Nanobody edits against a methylated-DNA-[protein]-cysteine S-methyltransferase DNA binding domain-containing protein

Target sequence: MLAMVADIPAGRVATYGDVAALLGSRGARAVGQVMARYGSDVPWWRVVRAGGRPPSGHAASARPHYEAEGVQLRPSDDADGYRIDLAASRWRP

Starting nanobody, numbered sequentially along the chain: EVQLVESGGGLVQPGGSLRLSCVGSGRTTSRSSMGWYRQAPGQEPEFLARIFLIGTLDYADSVKGRFTISRDLAKSTVYLQMDYLKPEDTAVYYCNASPGYFGPIAWGQGTQVTVSS

Modelled complex:
């Protein structure tokens, strides 16, 4: 799992469900648990929630990474303030 | 609290090499992933490379094969070895520290790299 997240290119993102599907049927919750424990060992901001929501509680800390990597963002009304434009930036390995 | 100081920039001819250093205060290099970025005048910052706590390496495609990130934990230093430099590599180079999933990003002040004949 960590090696797969490390393979997500700069400028691209995957959802937790995308990562789970690539690992062969681990649920998105299991991916979230590994990310919470080992996320500092991988480009954690490149793994996002469904609908392009930034990692829960980390919209502000993730945003500079998206901007420096050319990830396209859209304004959002919610507490995060923005969404990742998945159509533009979703990783299709 | 967290302080990062870049050095090693300068003027170099095309095809040349430079080694940049980023010295971090305290335990920064052992508790944070460390990255290198650059910004040319009038451009957005560009991600170059990052080294994570367990040694995982991440490179932008634009520099893969020419740039190498490394670290020396005993010296609290992260390096960027830049080979086969081109005029397009001219920029201010910055290091940053991301101290975990939730922590704030700390940035250095930058070091100028100029590649010209």

All structures and binding outcomes here were predicted by computation, and none comes from an assay.

1. F52H/T56Y, both in the binder's CDR2, was predicted to bind more weakly than the starting design. The pair made one ring more polar and added another. Neither design could be placed reliably on the target, so contacts offered no explanation, and the start remained the incumbent.

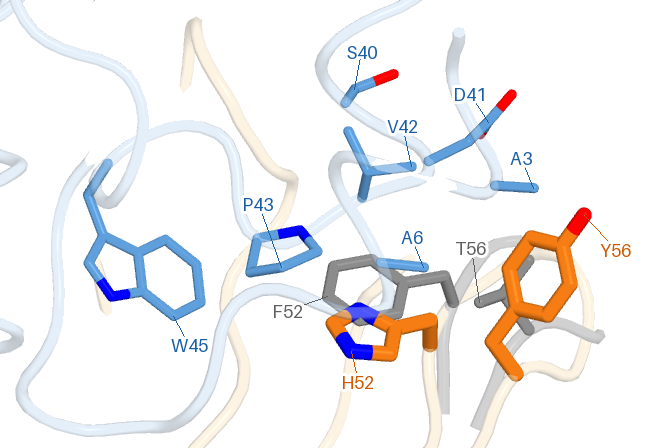
F52H/T56Y near target D41, V42, P43 and W45, with old side chains in gray, new ones in orange and target residues in blue. Only one of the repeated predictions is pictured each time, with dashes for its possible hydrogen bonds; the discussion ignores those that don't recur across predictions.

2. F52I/I54V/G100N was computed to be unfavorable and was dropped. It shrank two hydrophobic CDR2 side chains and replaced a flexible CDR3 glycine with a polar residue. The pose stayed uncertain, and no single edit could be blamed.

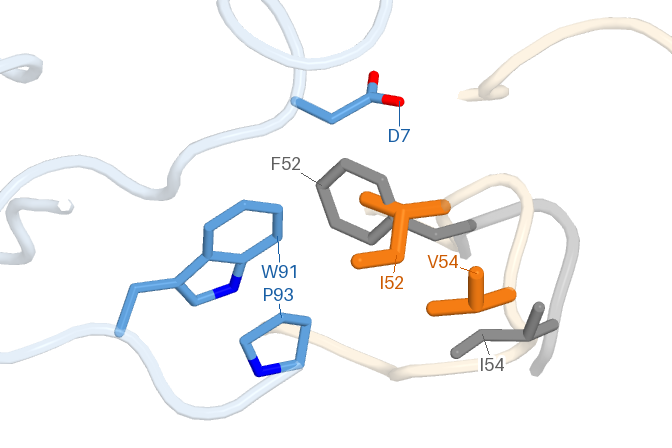
F52I/I54V with target D7, W91 and P93, the old binder superimposed on the new pose.

3. F52M/G100I was expected to be a weaker binder and was discarded. A flexible thioether replaced the CDR2 ring, and a branched side chain entered CDR3, again without a dependable pose to interpret.

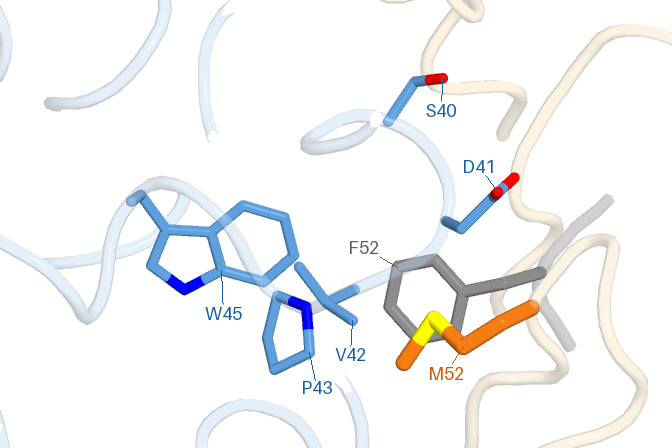
F52M beside target D41, V42, P43 and W45.

4. F52L alone was predicted to be damaging and was not kept. Leucine is hydrophobic but lacks the flat face of phenylalanine, so shape may have mattered here, although neither pose was clear enough to show it.

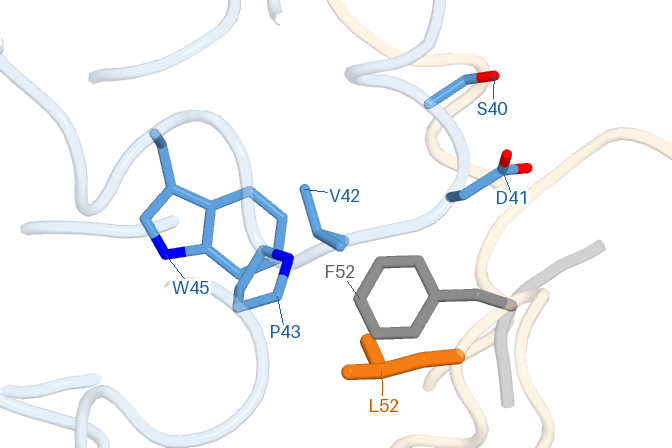
F52L beside target D41, V42, P43 and W45.

5. S32N, in CDR1, was predicted to be advantageous and gave a new incumbent. The complex now had a credible pose, yet binder N32 made no consistent contact with the target. The benefit was presumably indirect, perhaps through the amide's influence on loop conformation.

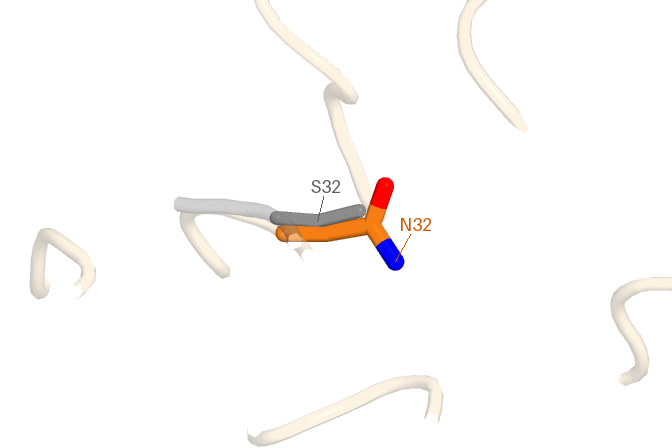
S32N, with no target residue near enough to be drawn.

6. F52T was predicted to bind far more weakly and was rejected. In the incumbent, binder F52 lay against target D41, V42, P43 and W45, a largely nonpolar patch where a short loop meets helical residues. Small, polar threonine probably could not cover this surface, and the pose became unreliable.

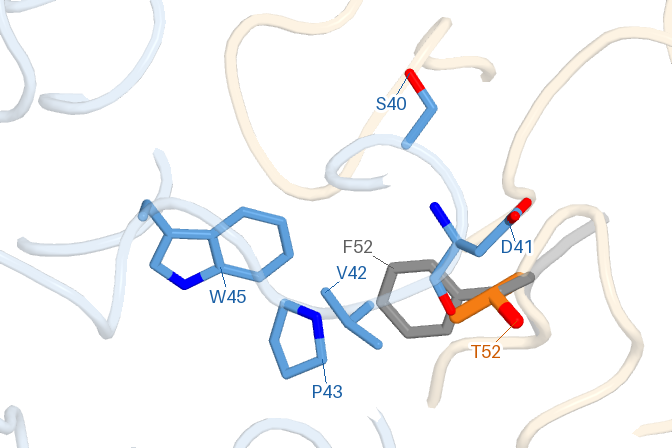
F52T at target D41, V42, P43 and W45, the variant superimposed on the earlier pose.

7. Y101N, in CDR3, was computed to be unfavorable and was dropped. Binder Y101 had rested on target G39, W44 and H58 and hydrogen-bonded to the backbone of target M35, while its own backbone bonded to target H58 and S61. Asparagine gave no settled pose, plausibly because an amide is a poor substitute for a ring in such packing.

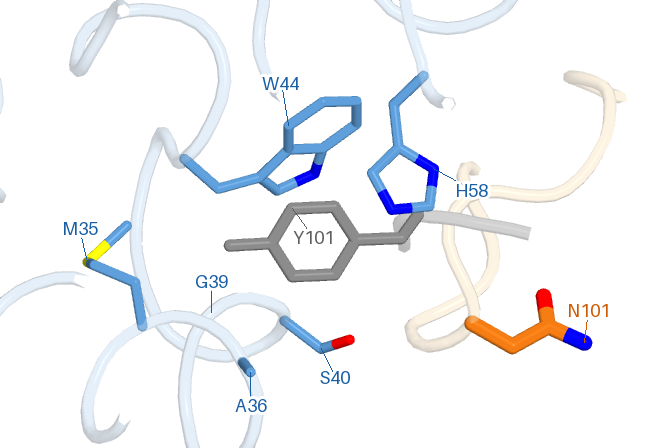
Y101N near target M35, G39, W44 and H58, the variant overlaid on the earlier pose.

8. D58Y/F102W was predicted to be severely damaging and was discarded. Binder D58, in CDR2, had formed a salt bridge with target R46 despite the nearby like charge of target E69, and binder F102, in CDR3, had leaned on target H58. The variant had no reliable pose. Loss of the charge pair or crowding by the larger rings could have been responsible.

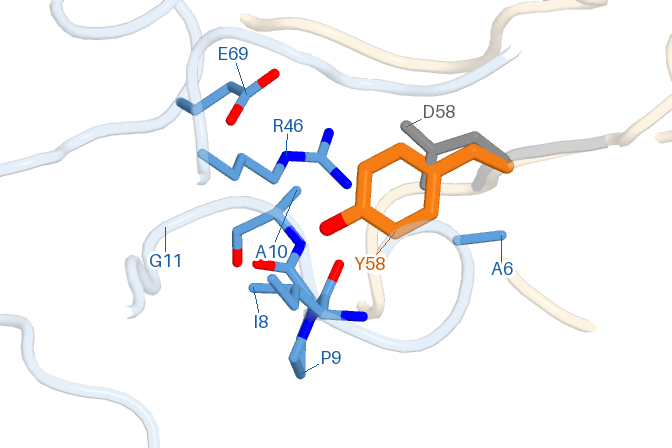
D58Y near target A10, R46 and E69, the variant overlaid on the earlier pose.

9. F52M, this time alone, was expected to be a weaker binder than the incumbent and was set aside. With the ring gone from target D41, V42, P43 and W45, the pose was no longer dependable. Together with the leucine and threonine results, this suggested that the patch favors a broad, rigid, nonpolar face.

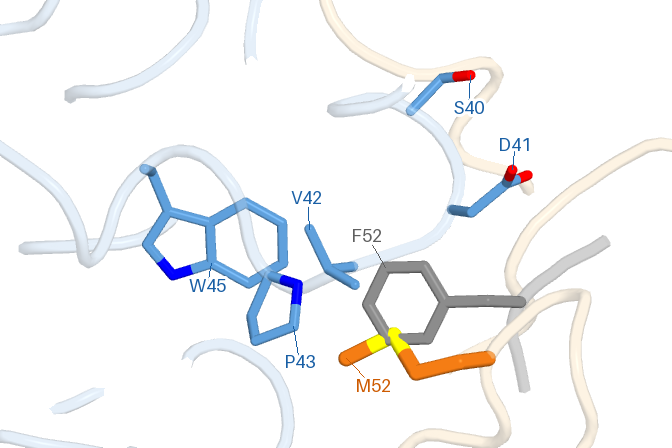
F52M with target S40, D41, V42, P43 and W45.

10. Y101F was predicted to be tolerated, with about the same outcome as the incumbent, which stayed in place. Removing the hydroxyl cost the hydrogen bond to target M35, and the backbone bond to target S61 also lapsed. The ring still packed against target M35, G39, W44 and H58, and the backbone bond to H58 persisted, so the hydroxyl appeared dispensable.

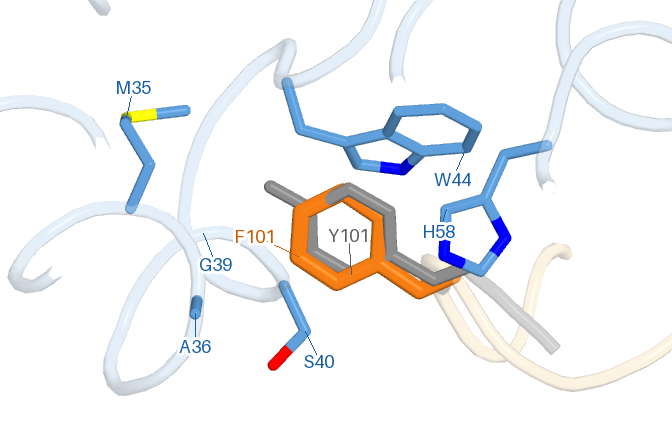
Y101F among target M35, G39, W44 and H58.

11. L53R/Y101F was predicted to bind more tightly and became the incumbent. In CDR2, binder L53 had only grazed target D41, whereas R53 formed a salt bridge with it. Binder F101 kept the packing on target G39, W44 and H58 and the backbone bonds to H58 and S61. Because Y101F alone had been neutral, the new charge pair was the likelier source of the gain.

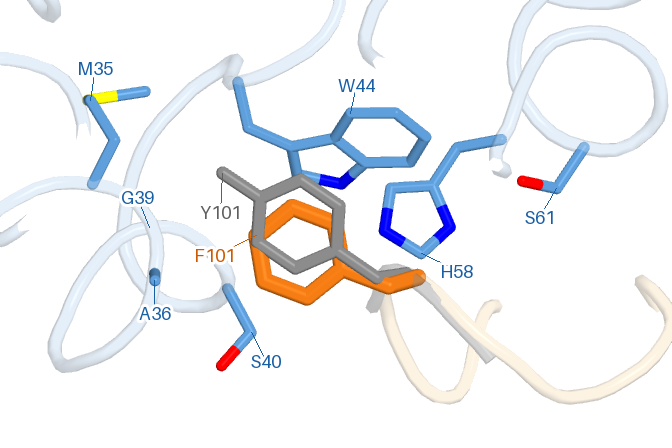
Y101F with target M35, G39, W44, H58 and S61.

12. I54L/S98E was computed to be favorable, and both edits were carried forward. Binder L54 lay against target D41 as isoleucine had. In CDR3, S98 had scarcely reached target H65, but the longer glutamate hydrogen-bonded to it, and binder F101 gained packing on target A36. The added polar reach was a plausible cause, though neither edit was tried alone.

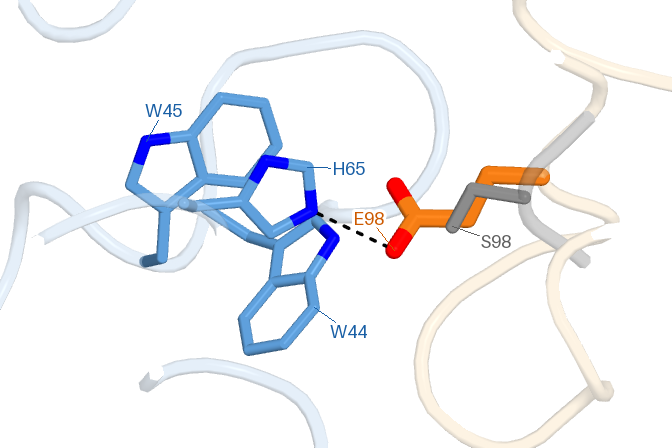
S98E near target W44, W45 and H65.

13. F101P was predicted to bind about as well as the incumbent and was not adopted. Proline gave up packing on target A36 and G39 but stayed against W44 and H58, with backbone bonds to target H58 and S61. Since tyrosine, phenylalanine and proline all served where asparagine did not, a ring offering nonpolar surface seemed sufficient, aromatic or not.

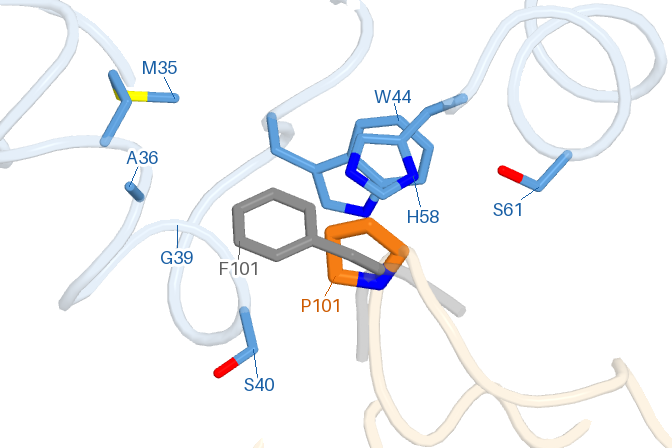
F101P with target A36, G39, W44, H58 and S61.

14. R50D, in CDR2, was expected to be a much weaker binder and was rejected. Binder R50 had only brushed target W45 and H65, too little to explain the size of the loss or the uncertain pose that followed. Reversing the charge may have disturbed the binder's own loops or brought repulsion from acidic target residues.

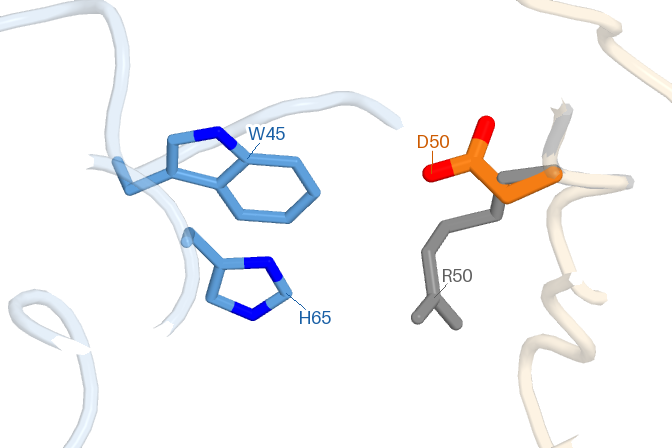
R50D near target W45 and H65, the variant superimposed on the earlier pose.

15. G100T was computed to be roughly neutral, leaving the incumbent unchanged. Binder G100 had marginal contact with target S40 and W44, and threonine retained only that with S40. This CDR3 position evidently had room for a small side chain but drew no benefit from it.

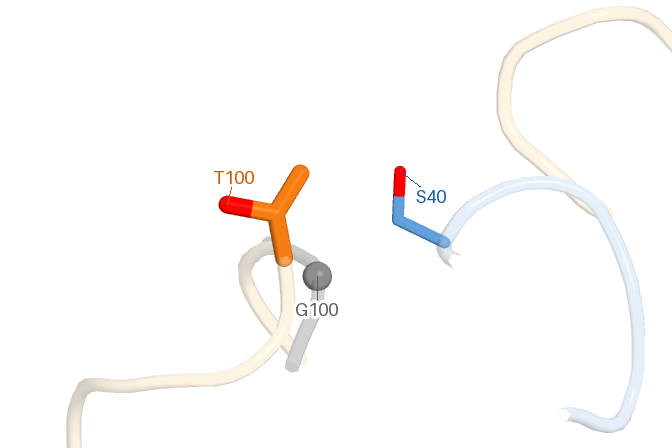
G100T beside target S40.

16. L54P/F102L/I105L was predicted to be advantageous and replaced the incumbent. Binder P54 still sat against target D41, on which binder R53 now packed as well. In CDR3, the edit at 102 gave up the contact with target H58, residue 105 had no lasting contact before or after, and F101 lost target A36. These contacts did not account for the gain. Proline may have stiffened CDR2, but the edits could not be separated.

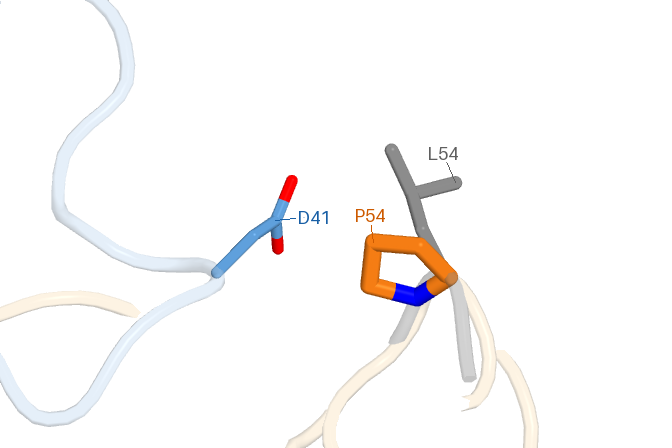
L54P beside target D41.

17. D58L/G100L was predicted to bind far more weakly and was discarded. Leucine at 58 could not form the salt bridge with target R46, and leucine at 100 added bulk where glycine had skimmed target S40. Either edit might have caused the loss of a well-defined pose.

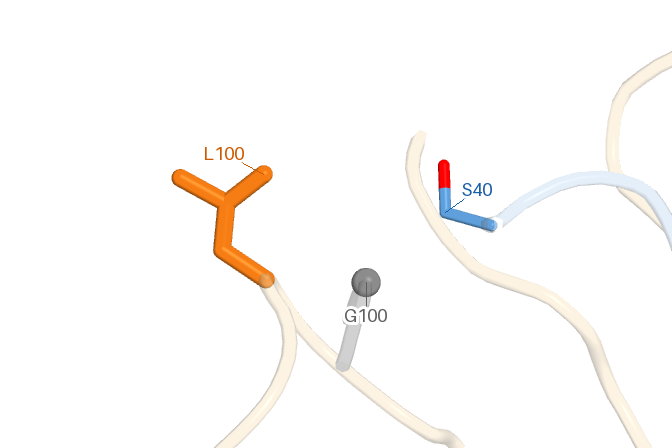
G100L near target S40, the variant overlaid on the earlier pose.

18. P99L, in CDR3, was expected to be a stronger binder and became the incumbent. Neither residue held a steady contact with the target, but the surroundings shifted. Binder E98 left target H65 to hydrogen-bond with target S40 and W44, binder F101 regained target A36, and binder R53 lost its packing on target D41. Removing proline's backbone constraint probably let CDR3 settle differently.

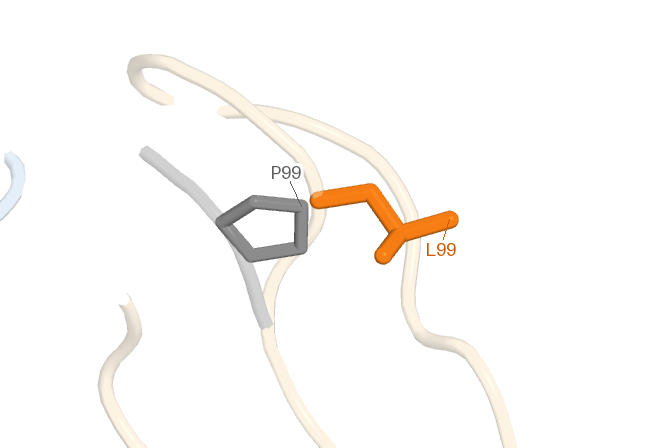
P99L, with no target residue close enough to appear.

19. D58F/G100D was computed to be strongly unfavorable and was dropped. It removed the salt bridge to target R46 and put a charge beside target S40, leaving no trustworthy pose. Every replacement of binder D58 had accompanied a large predicted loss, which pointed to the salt bridge, although a second edit was always present.

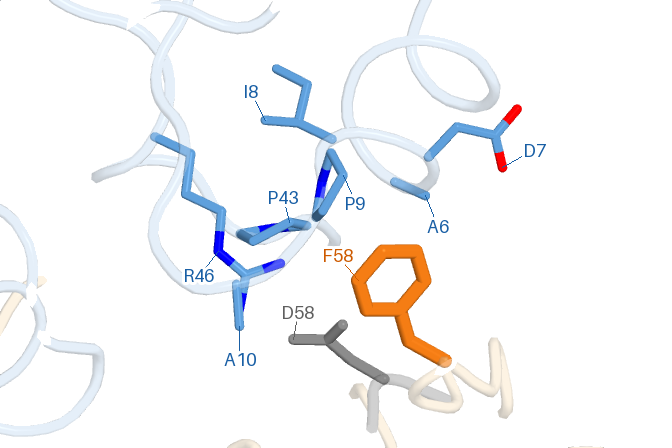
D58F near target A10, P43 and R46.

The best design was that of round 18, which carried S32N/L53R/I54P/S98E/P99L/Y101F/F102L/I105L and was predicted to bind far more tightly than the start.

Final sequence: EVQLVESGGGLVQPGGSLRLSCVGSGRTTSRNSMGWYRQAPGQEPEFLARIFRPGTLDYADSVKGRFTISRDLAKSTVYLQMDYLKPEDTAVYYCNAELGFLGPLAWGQGTQVTVSS

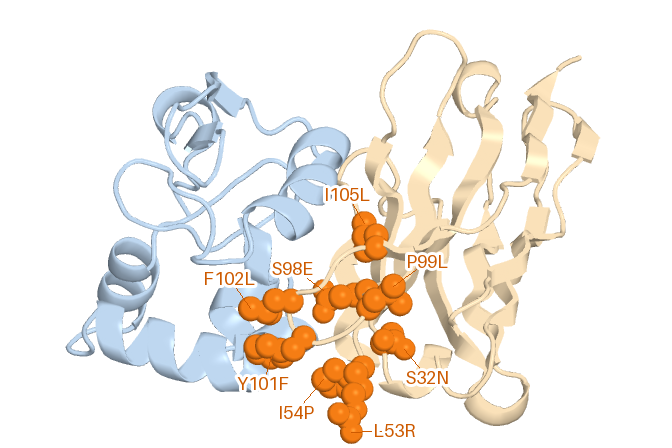
The whole final complex, with the target in pale blue, the binder in pale orange and side chains that differ from the start as orange spheres.

The final interface was modelled with confidence. Binder F101 lay along target A36 to S40, while binder L102 filled much of the site earlier held by residue 101, packing on target G39, S40, W44 and H58 and making backbone hydrogen bonds to S40, H58 and S61. Binder L105 rested on target H65. In the framework, binder Y37 packed on target A68, and binder F47 met target A10, A68 and E69, with a backbone-to-backbone hydrogen bond to A68.

For this target, the predictions favor a CDR2 with phenylalanine at 52 over target D41, V42, P43 and W45, aspartate at 58 opposite target R46, and arginine retained at 50. Arginine at 53 and proline at 54, near target D41, accompanied gains, although the R53 salt bridge was not among the final contacts. In CDR3 they favor glutamate at 98 within reach of target S40 and W44, leucine over proline at 99, a small residue at 100, and nonpolar surface at 101 and 102 with the backbone free to hydrogen-bond. Asparagine at 32 was also favored, apparently indirectly. They argue against aliphatic or polar replacements at 52, an acid at 50, a small amide at 101 and, less certainly, removal of the charge at 58.